Scientist: How does a small helical binder cover exposed aromatic and aliphatic side chains while accommodating the arginines among them? That is the problem at this site on a BTB domain-containing protein from Caenorhabditis brenneri.

The target is: MSFLFPLPPPGTVAAPAQPLENAEKYNYYVQIHCSEGRDIITTPNALRKSEKLFSLLPLVDLDLYPNYIHHLHVDVPCNQMFMIINWCEFHQMEGCVEGPDTWDNAYFMQVSAPQKFRLLCLANEYGVRELTRCLFRILVRENKTKTIEEQREWLQY

The starting minibinder is: SLSAEERLRILRGKIELLATLLQQLKDDVDDDDDDDDDDDEIIEAAEEMLDQMRAMEAEMARRIRR

Co-folded model of the target and the binder:
Amino acid sequence: MSFLFPLPPPGTVAAPAQPLENAEKYNYYVQIHCSEGRDIITTPNALRKSEKLFSLLPLVDLDLYPNYIHHLHVDVPCNQMFMIINWCEFHQMEGCVEGPDTWDNAYFMQVSAPQKFRLLCLANEYGVRELTRCLFRILVRENKTKTIEEQREWLQY
Amino acid sequence: SLSAEERLRILRGKIELLATLLQQLKDDVDDDDDDDDDDDEIIEAAEEMLDQMRAMEAEMARRIRR
């Protein structure tokens, strides 16, 4: 049985890699407003991977505000931010992963080198350290497979 | 469209980022006491990549001064 994109891993939806302190006060959705007016819906648990984005999330008493949605605004195109957020969501689950290199290589295989550099810069800016290191390794390995002419062309842009 | 000066600034930013990440990798390998050959190959490849980028940076800077 195979699927074109990763399904949520079985039995992993409820458990983060480490317990989230005050988890009950983070049980809300986050709506990320991107630069072209499109939005991404995610959760504080996924955003733990981003030091910058998680630092912007409040503790909320959901007994008082049961339908709370936290809004974040980013000056980033939705397609780029989605790649980062989707990565964060995939890696938030305890016990659900093969090594990141296997899944991550497949995930970024269709992304052009200029876009990988853009994602690397964004990951660094938003403090997604694991993704930053992952993309660094992918870019370095990809560059090694290129001819000198190819390297000069894609590294300039 | 990007001017030559903007392209040079972008390249310099890429060099700075990759150099920083390479140093972080070197520091992690030293602390981990791990002799993973894959890390050594990545470090060597990254150093070669940065050498190429720095050569491109120098070429672009020379052309702008002309």
């Amino acid at each position: 049985m195979s699927f074109l994109f990763p399904l949520p891993p079985p039995g992993t939806v409820a458990a983060p890699a480490q317990p989230l302190e005050n988890a009950e006060k983070y049980n809300y959705y986050v709506q990320i407003h991107c630069s072209e007016g499109r939005d991404i819906i995610t959760t504080p648990n996924a955003l733990r991977k981003s030091e910058k984005l998680f630092s912007l999330l409040p503790l909320v008493d959901l007994d008082l505000y049961p339908n709370y949605i936290h809004h974040l605004h980013v000056d980033v195109p939705c397609n780029q931010m989605f790649m980062i957020i989707n990565w964060c969501e995939f890696h938030q689950m305890e016990g659900c992963v093969e090594g990141p290199d296997t899944w991550d290589n497949a995930y970024f295989m269709q992304v052009s080198a200029p876009q990988k550099f853009r994602l690397l810069c964004l990951a660094n800016e938003y403090g997604v350290r694991e993704l930053t290191r992952c993309l660094f390794r992918i870019l370095v390995r990809e560059n090694k497979t290129k001819t000198i002419e190819e390297q000069r062309e894609w590294l300039q842009y | 469209s990007l001017s030559a000066e903007e392209r040079l600034r972008i390249l310099r930013g890429k060099i700075e980022l990759l150099a920083t990440l390479l140093q972080q990798l070197k520091d992690d390998v030293d602390d981990d006491d791990d002799d993973d050959d894959d890390d050594d190959e990545i470090i060597e490849a990254a150093e070669e990549m940065l050498d190429q980028m720095r050569a491109m940076e120098a070429e672009m800077a020379r052309r702008i001064r002309r």

Colleague: Every structure and binding effect we discuss is computed, and none is measured. The binder has 66 residues, so any residue numbered above 100 is the target's. Initially, binder helix 1 lays leucines against Phe117, Leu120 and Phe136, while helix 2 runs past Val140 toward Trp154 and Leu155.

Scientist: True or false: compared with the starting design, L22Y+M49N changes binding very little.

Colleague: False; predicted binding deteriorates sharply. Met49 lies against Val140, Asn143 and Trp154, whereas Asn49 keeps only Asn143. Tyr22 merely grazes Phe136, where leucine rests firmly. A polar amide probably suits the greasy patch around position 49 poorly, though either mutation could be responsible.

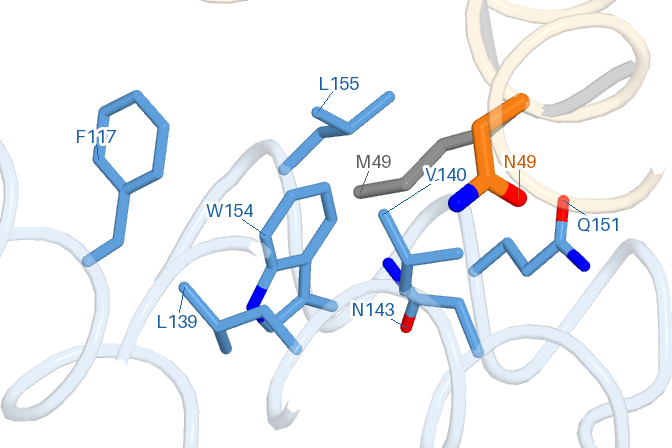
M49N near target Val140, Asn143 and Trp154, with the old side chain gray, the new one orange and target residues blue. Throughout, dashed lines are the polar contacts of just the one model drawn; the description keeps to bonds found in a majority of the models.

Scientist: True or false: I42T+M56L would cost the binder some binding.

Colleague: False; it is predicted to gain, and becomes the current lead. On helix 2, Ile42 touches Val140 and Arg141, while Thr42 meets Phe136 and hydrogen-bonds to Arg137. Threonine's methyl and hydroxyl may suit that mixed surface. Leu56 keeps Arg152 but gives up methionine's contacts with Leu155 and Gln156. Helix 1 also gains contacts with the target's C-terminal end. I can't divide the credit between the mutations.

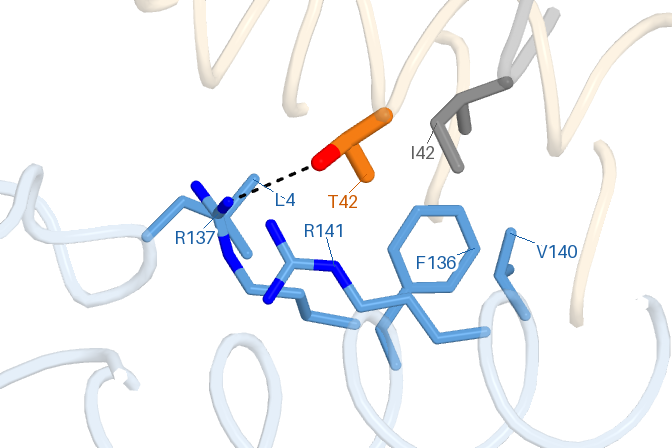
I42T with target Phe136, Arg137, Val140 and Arg141.

Scientist: Would L25W+E41L outcompete the current lead?

Colleague: No, it would be expected to lose. Leu25 on helix 1 touches Phe136, and tryptophan extends that to Arg133 and Arg137. Position 41 has no lasting contact either way. Meanwhile, Ile10 loses Tyr157, and Lys14 loses a backbone hydrogen bond to Trp154. The bulky ring may disturb how the helix sits.

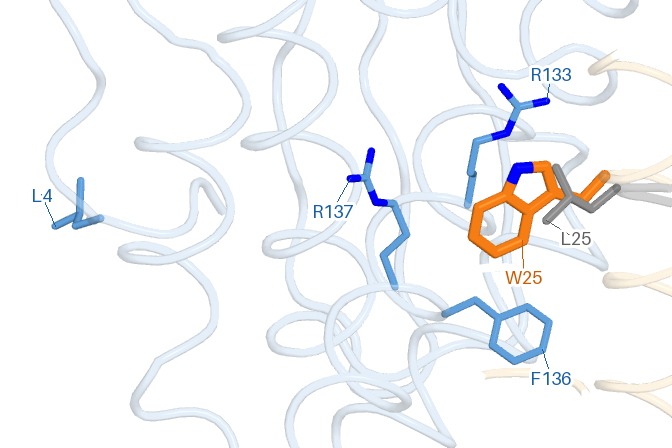
L25W with target Arg133, Phe136 and Arg137.

Scientist: I'm tempted to drop L25W+M49L from the panel. Would I miss a better binder?

Colleague: No, drop it; modelled binding declines. Trp25 again spans Arg133, Phe136 and Arg137, while Thr42 comes off Phe136. Leu49 keeps Asn143 but lacks methionine's reach to Val140 and Trp154. This pair alone can't tell us which mutation hurts.

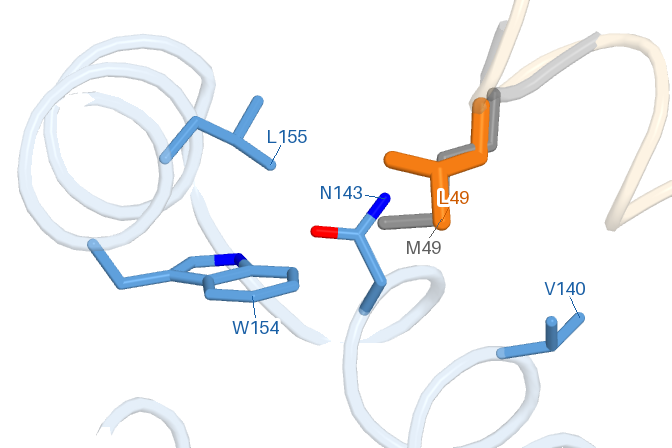
M49L with target Val140, Asn143, Trp154 and Leu155.

Scientist: Does A46L+R63L bind more tightly than the current lead?

Colleague: No, far less tightly in the prediction. Leu46 faces Phe136 and Val140 just as alanine does, and Leu22 loses Phe136, so the extra bulk may wedge the surfaces apart. Leu63 makes no lasting contact. It removes a positive charge near Arg152, which sounds helpful, but any benefit is outweighed.

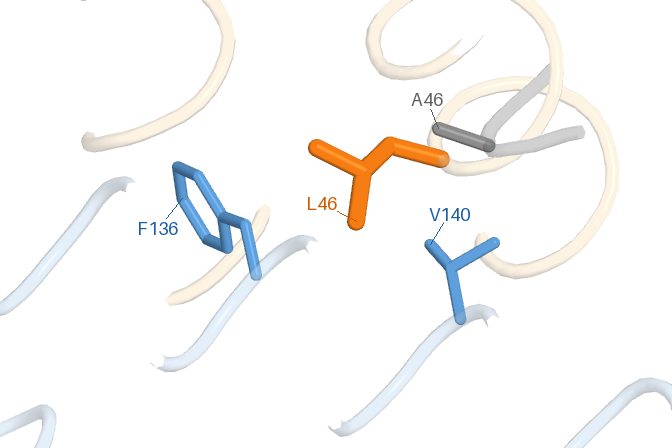
A46L with target Phe136 and Val140.

Scientist: So if I introduce R7S+L56R, does binding go down?

Colleague: Yes, computed binding drops steeply. Arg7, early in helix 1, rests against Gln156 and Tyr157 and hydrogen-bonds to both; the short serine holds neither. Arg56 loses leucine's contact with Arg152, perhaps through charge repulsion. Both helices thus give up contacts near the target's C-terminus.

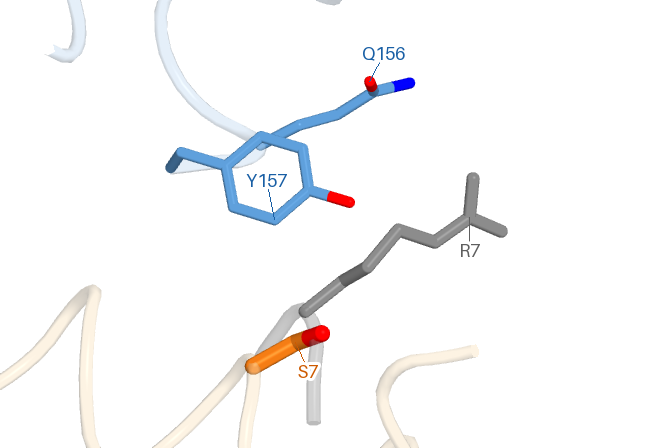
R7S with target Gln156 and Tyr157.

Scientist: True or false: D40V+M49L changes binding very little.

Colleague: True, as predicted, so the current lead stays. Neither residue at position 40 engages the target. Leu49 again keeps Asn143 while losing Val140 and Trp154, so those two contacts seem dispensable with leucine here. That points to Trp25 as the likelier problem in L25W+M49L.

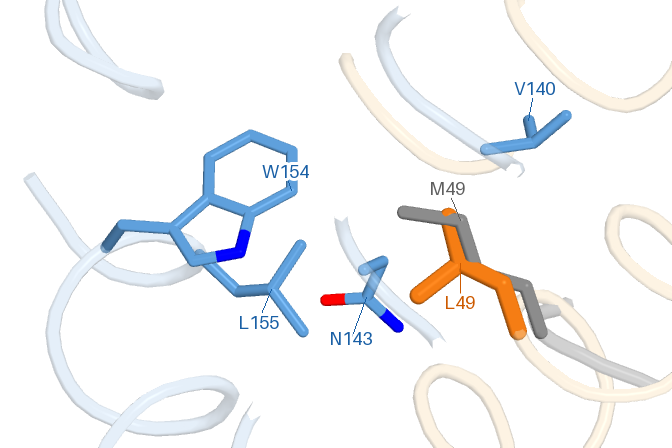
M49L beside target Val140, Asn143 and Trp154.

Scientist: True or false: K14M+D38E would cost some binding.

Colleague: True, the model shows a loss. Lys14 lays its hydrocarbon stem against Phe117, Trp154 and Leu155, and hydrogen-bonds to the backbone of Trp154, Leu155 and Tyr157. Methionine has no amine to donate those bonds and keeps only Phe117. Asp38 just brushes Arg137, and Glu38 holds nothing steadily. I suspect the lysine matters more, although it isn't tested alone.

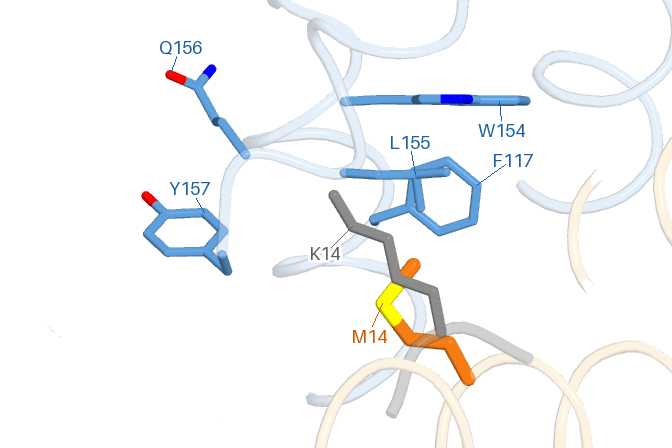
K14M with target Phe117, Trp154, Leu155 and Tyr157.

Scientist: Would L11V+Q52E outcompete the current lead?

Colleague: Yes, it is predicted to, and both mutations carry forward. Leu11 only skims Leu155, whereas Val11 settles against Gln156. Gln52 has glancing contacts with Asn143 and Gln151, whereas Glu52 rests on Ile148. Leu25 also gains Arg133, and Leu56 gains Leu155. A negative charge may suit the neighbourhood of Arg152, but Glu52 shows no salt bridge, and either mutation could drive the gain.

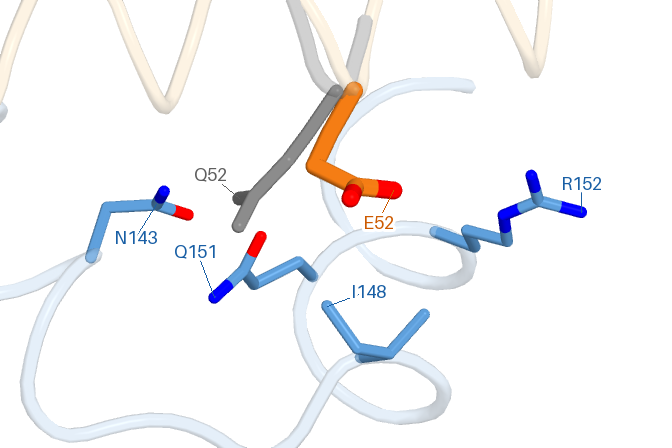
Q52E with target Asn143, Ile148, Gln151 and Arg152.

Scientist: If I drop L22F+L56E from the panel, do I miss a better binder?

Colleague: No; predicted binding declines greatly. Phe22 improves on leucine's faint contact with Phe136. Glu56 keeps Arg152 and Leu155, adding a salt bridge to the former and a hydrogen bond to Gln156. However, Ile10 loses Gln156 and Tyr157, and Leu17 loses Leu120. The local gains don't explain the result; stripping water from the carboxylate or displacing helix 1 might.

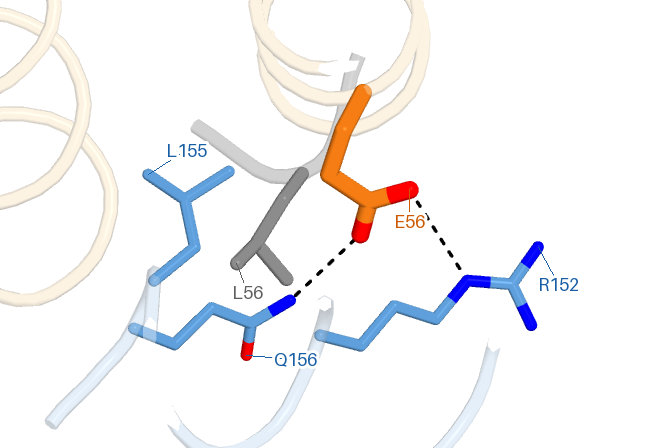
L56E with target Arg152, Leu155 and Gln156.

Scientist: Does L25W+D51A bind more tightly than the current lead?

Colleague: No, less tightly, as modelled. Trp25 adds Phe136 and Arg137 to leucine's Arg133 contact, but Thr42 loses Phe136, Leu17 loses Asn124 and Glu52 loses Ile148. Position 51 stays off the interface. Tryptophan has now fared worse with three different partners, which suggests it is too large here.

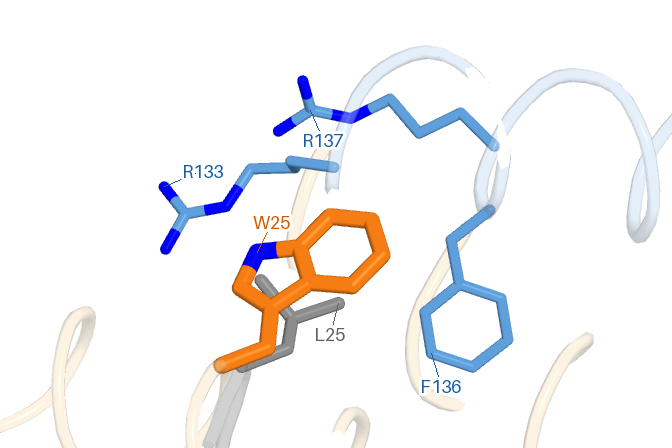
L25W beside target Arg133, Phe136 and Arg137.

Scientist: If I introduce L17V+D51A, does binding go down?

Colleague: No, predicted binding holds steady, and the current lead is unchanged. Val17 on helix 1 keeps Phe117 and Cys121 while giving up Leu120 and Asn124, so a smaller hydrophobic residue appears sufficient. Ala51 again has no lasting contact, and its apparent harmlessness further implicates Trp25 in the previous variant.

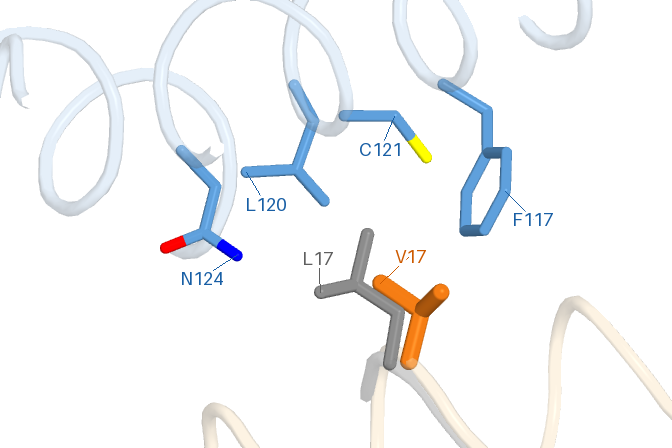
L17V with target Phe117, Leu120, Cys121 and Asn124.

Scientist: True or false: L18D+A46G makes little difference to binding.

Colleague: False; computed binding deteriorates badly, and the binder shifts on the target. Leu18 bridges Phe117 and Phe136, while Asp18 keeps only Phe136. Gly46 loses Phe136 and scarcely reaches Val140. A charge against aromatic rings is usually costly, and glycine tends to destabilize helices, so both may contribute.

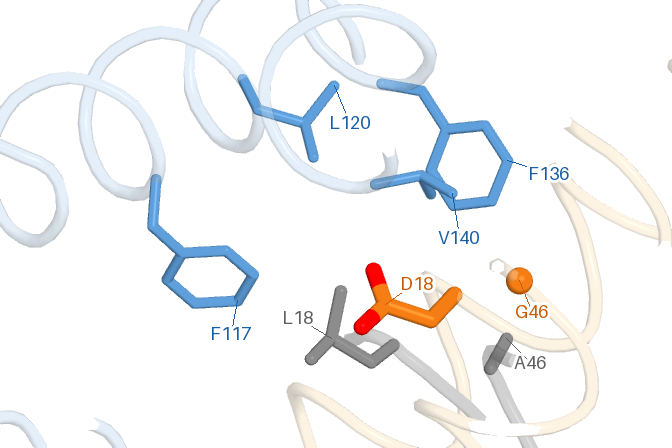
L18D+A46G with target Phe117, Leu120, Phe136 and Val140.

Scientist: True or false: M49I+M53L would sacrifice some binding.

Colleague: True, and the predicted loss is large. Ile49 keeps Val140 and Asn143 but trades Trp154 for Leu155. Leu53 touches Leu155 as methionine does. On helix 1, Arg7 and Ile10 lose their packing against the target's end. Branched side chains may fit less readily than two flexible methionines; since leucine is tolerated at 49, branching next to the backbone could matter there.

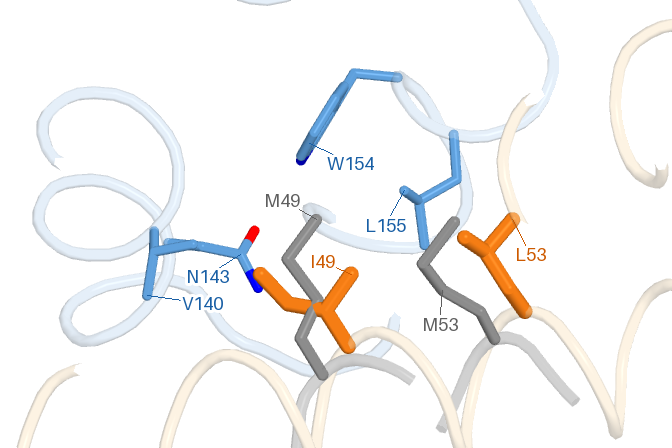
M49I+M53L with target Val140, Asn143, Trp154 and Leu155.

Scientist: Would I10V+A46K outcompete the current lead?

Colleague: No, it is expected to lose. The shorter Val10 only brushes Gln156 and Tyr157, where isoleucine sits securely. Lys46 keeps Phe136 but loses Val140, and Lys14 loses its hydrogen bond to Trp154. A long, charged residue probably fits alanine's nonpolar spot poorly, though the trimming at position 10 may also count.

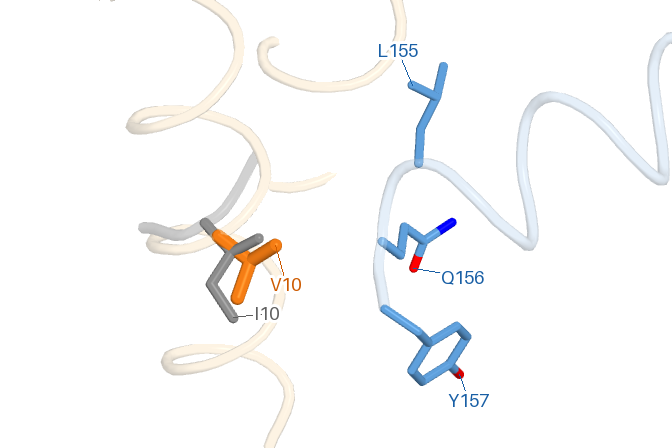
I10V with target Leu155, Gln156 and Tyr157.

Scientist: I'm tempted to skip D28E+E59D. Would that mean missing a better binder?

Colleague: No, it is predicted to bind about the same, so the current lead stays. Position 28 on helix 1 keeps its salt bridge to Arg133, and position 59 on helix 2 keeps its own to Arg152. The flexible arginines presumably absorb the changes in length.

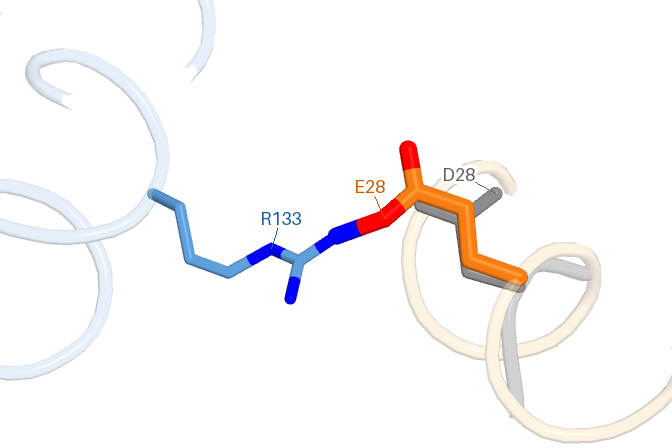
D28E with target Arg133.

Scientist: Does E52K+E59M bind more tightly than the current lead?

Colleague: No, much less tightly, by prediction. Lys52 lies against Gln151 instead of Ile148, and Met59 forfeits the salt bridge to Arg152. Removing two acids and adding a positive charge near that arginine probably spoils the electrostatic match.

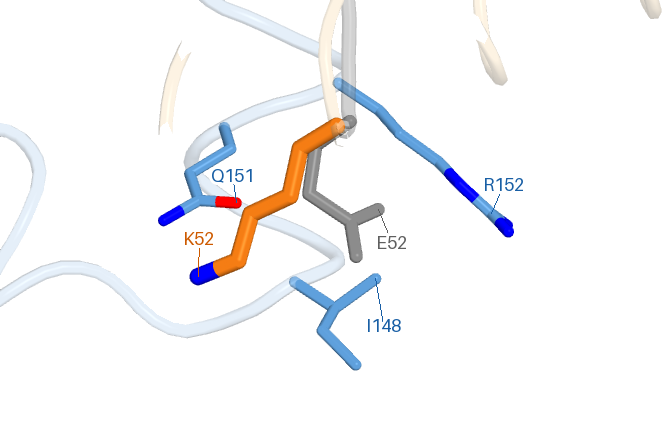
E52K with target Ile148, Gln151 and Arg152.

Scientist: And if I introduce A45M+M49T, does binding go down?

Colleague: Yes, modelled binding falls a long way. Ala45 hardly reaches the target, while Met45 contacts Val140, Arg141 and Lys144. Thr49, though, replaces methionine's packing with a hydrogen bond to Asn143. It is polar like asparagine and branched like isoleucine, so position 49 is my main suspect, without proof.

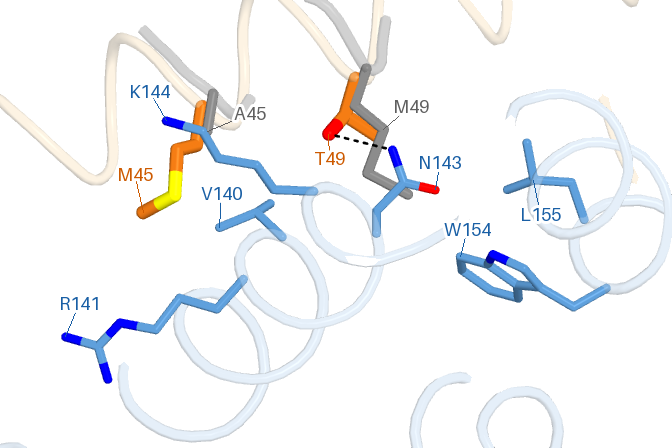
A45M+M49T with target Val140, Arg141, Asn143, Lys144 and Trp154.

Scientist: Which design comes out best overall?

Colleague: The one carrying L11V+I42T+Q52E+M56L. It is predicted to bind far better than the start, with a confidently modelled interface.

Its sequence is: SLSAEERLRIVRGKIELLATLLQQLKDDVDDDDDDDDDDDETIEAAEEMLDEMRALEAEMARRIRR

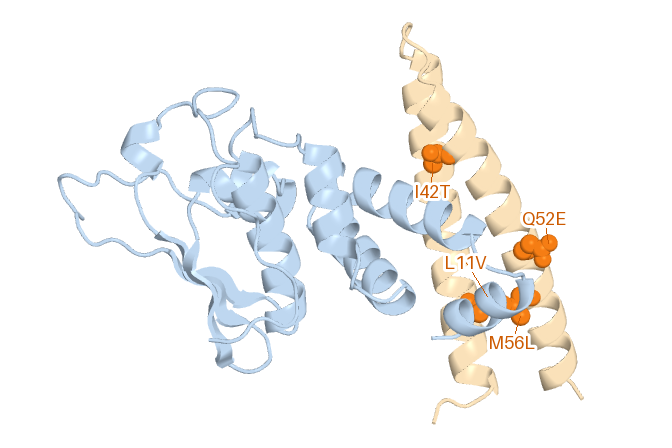
The final complex, with the target pale blue, the binder pale orange and the side chains of L11V+I42T+Q52E+M56L as orange spheres.

Scientist: So what does this target want from a binder?

Colleague: The predictions favor a modestly sized hydrophobic core. Binder Leu17, Leu18 and Leu21 cover Phe117, Leu120 and Phe136, with valine tolerated at 17. Ala46 fits against Phe136 and Val140, methionine or leucine serves at 49, and Met53 and Leu56 cover Leu155. At the target's C-terminus, they favor Arg7, Ile10 and Val11 for packing and Lys14 for backbone hydrogen bonds. Around the core, they favor Thr42 beside Phe136 and Arg137, Glu52 by Ile148, and acids at 28, 38, 39 and 59 facing the arginines.

Because the mutations come in pairs, the warnings are inferences: avoid tryptophan at 25, bulk or glycine at 46, charge at 18 or 56, polar or beta-branched residues at 49, and losing the basic side chains at 7 and 14 or the acids near Arg152. Extra contacts at one position often come with losses elsewhere, so the predictions favor side chains that keep both helices seated.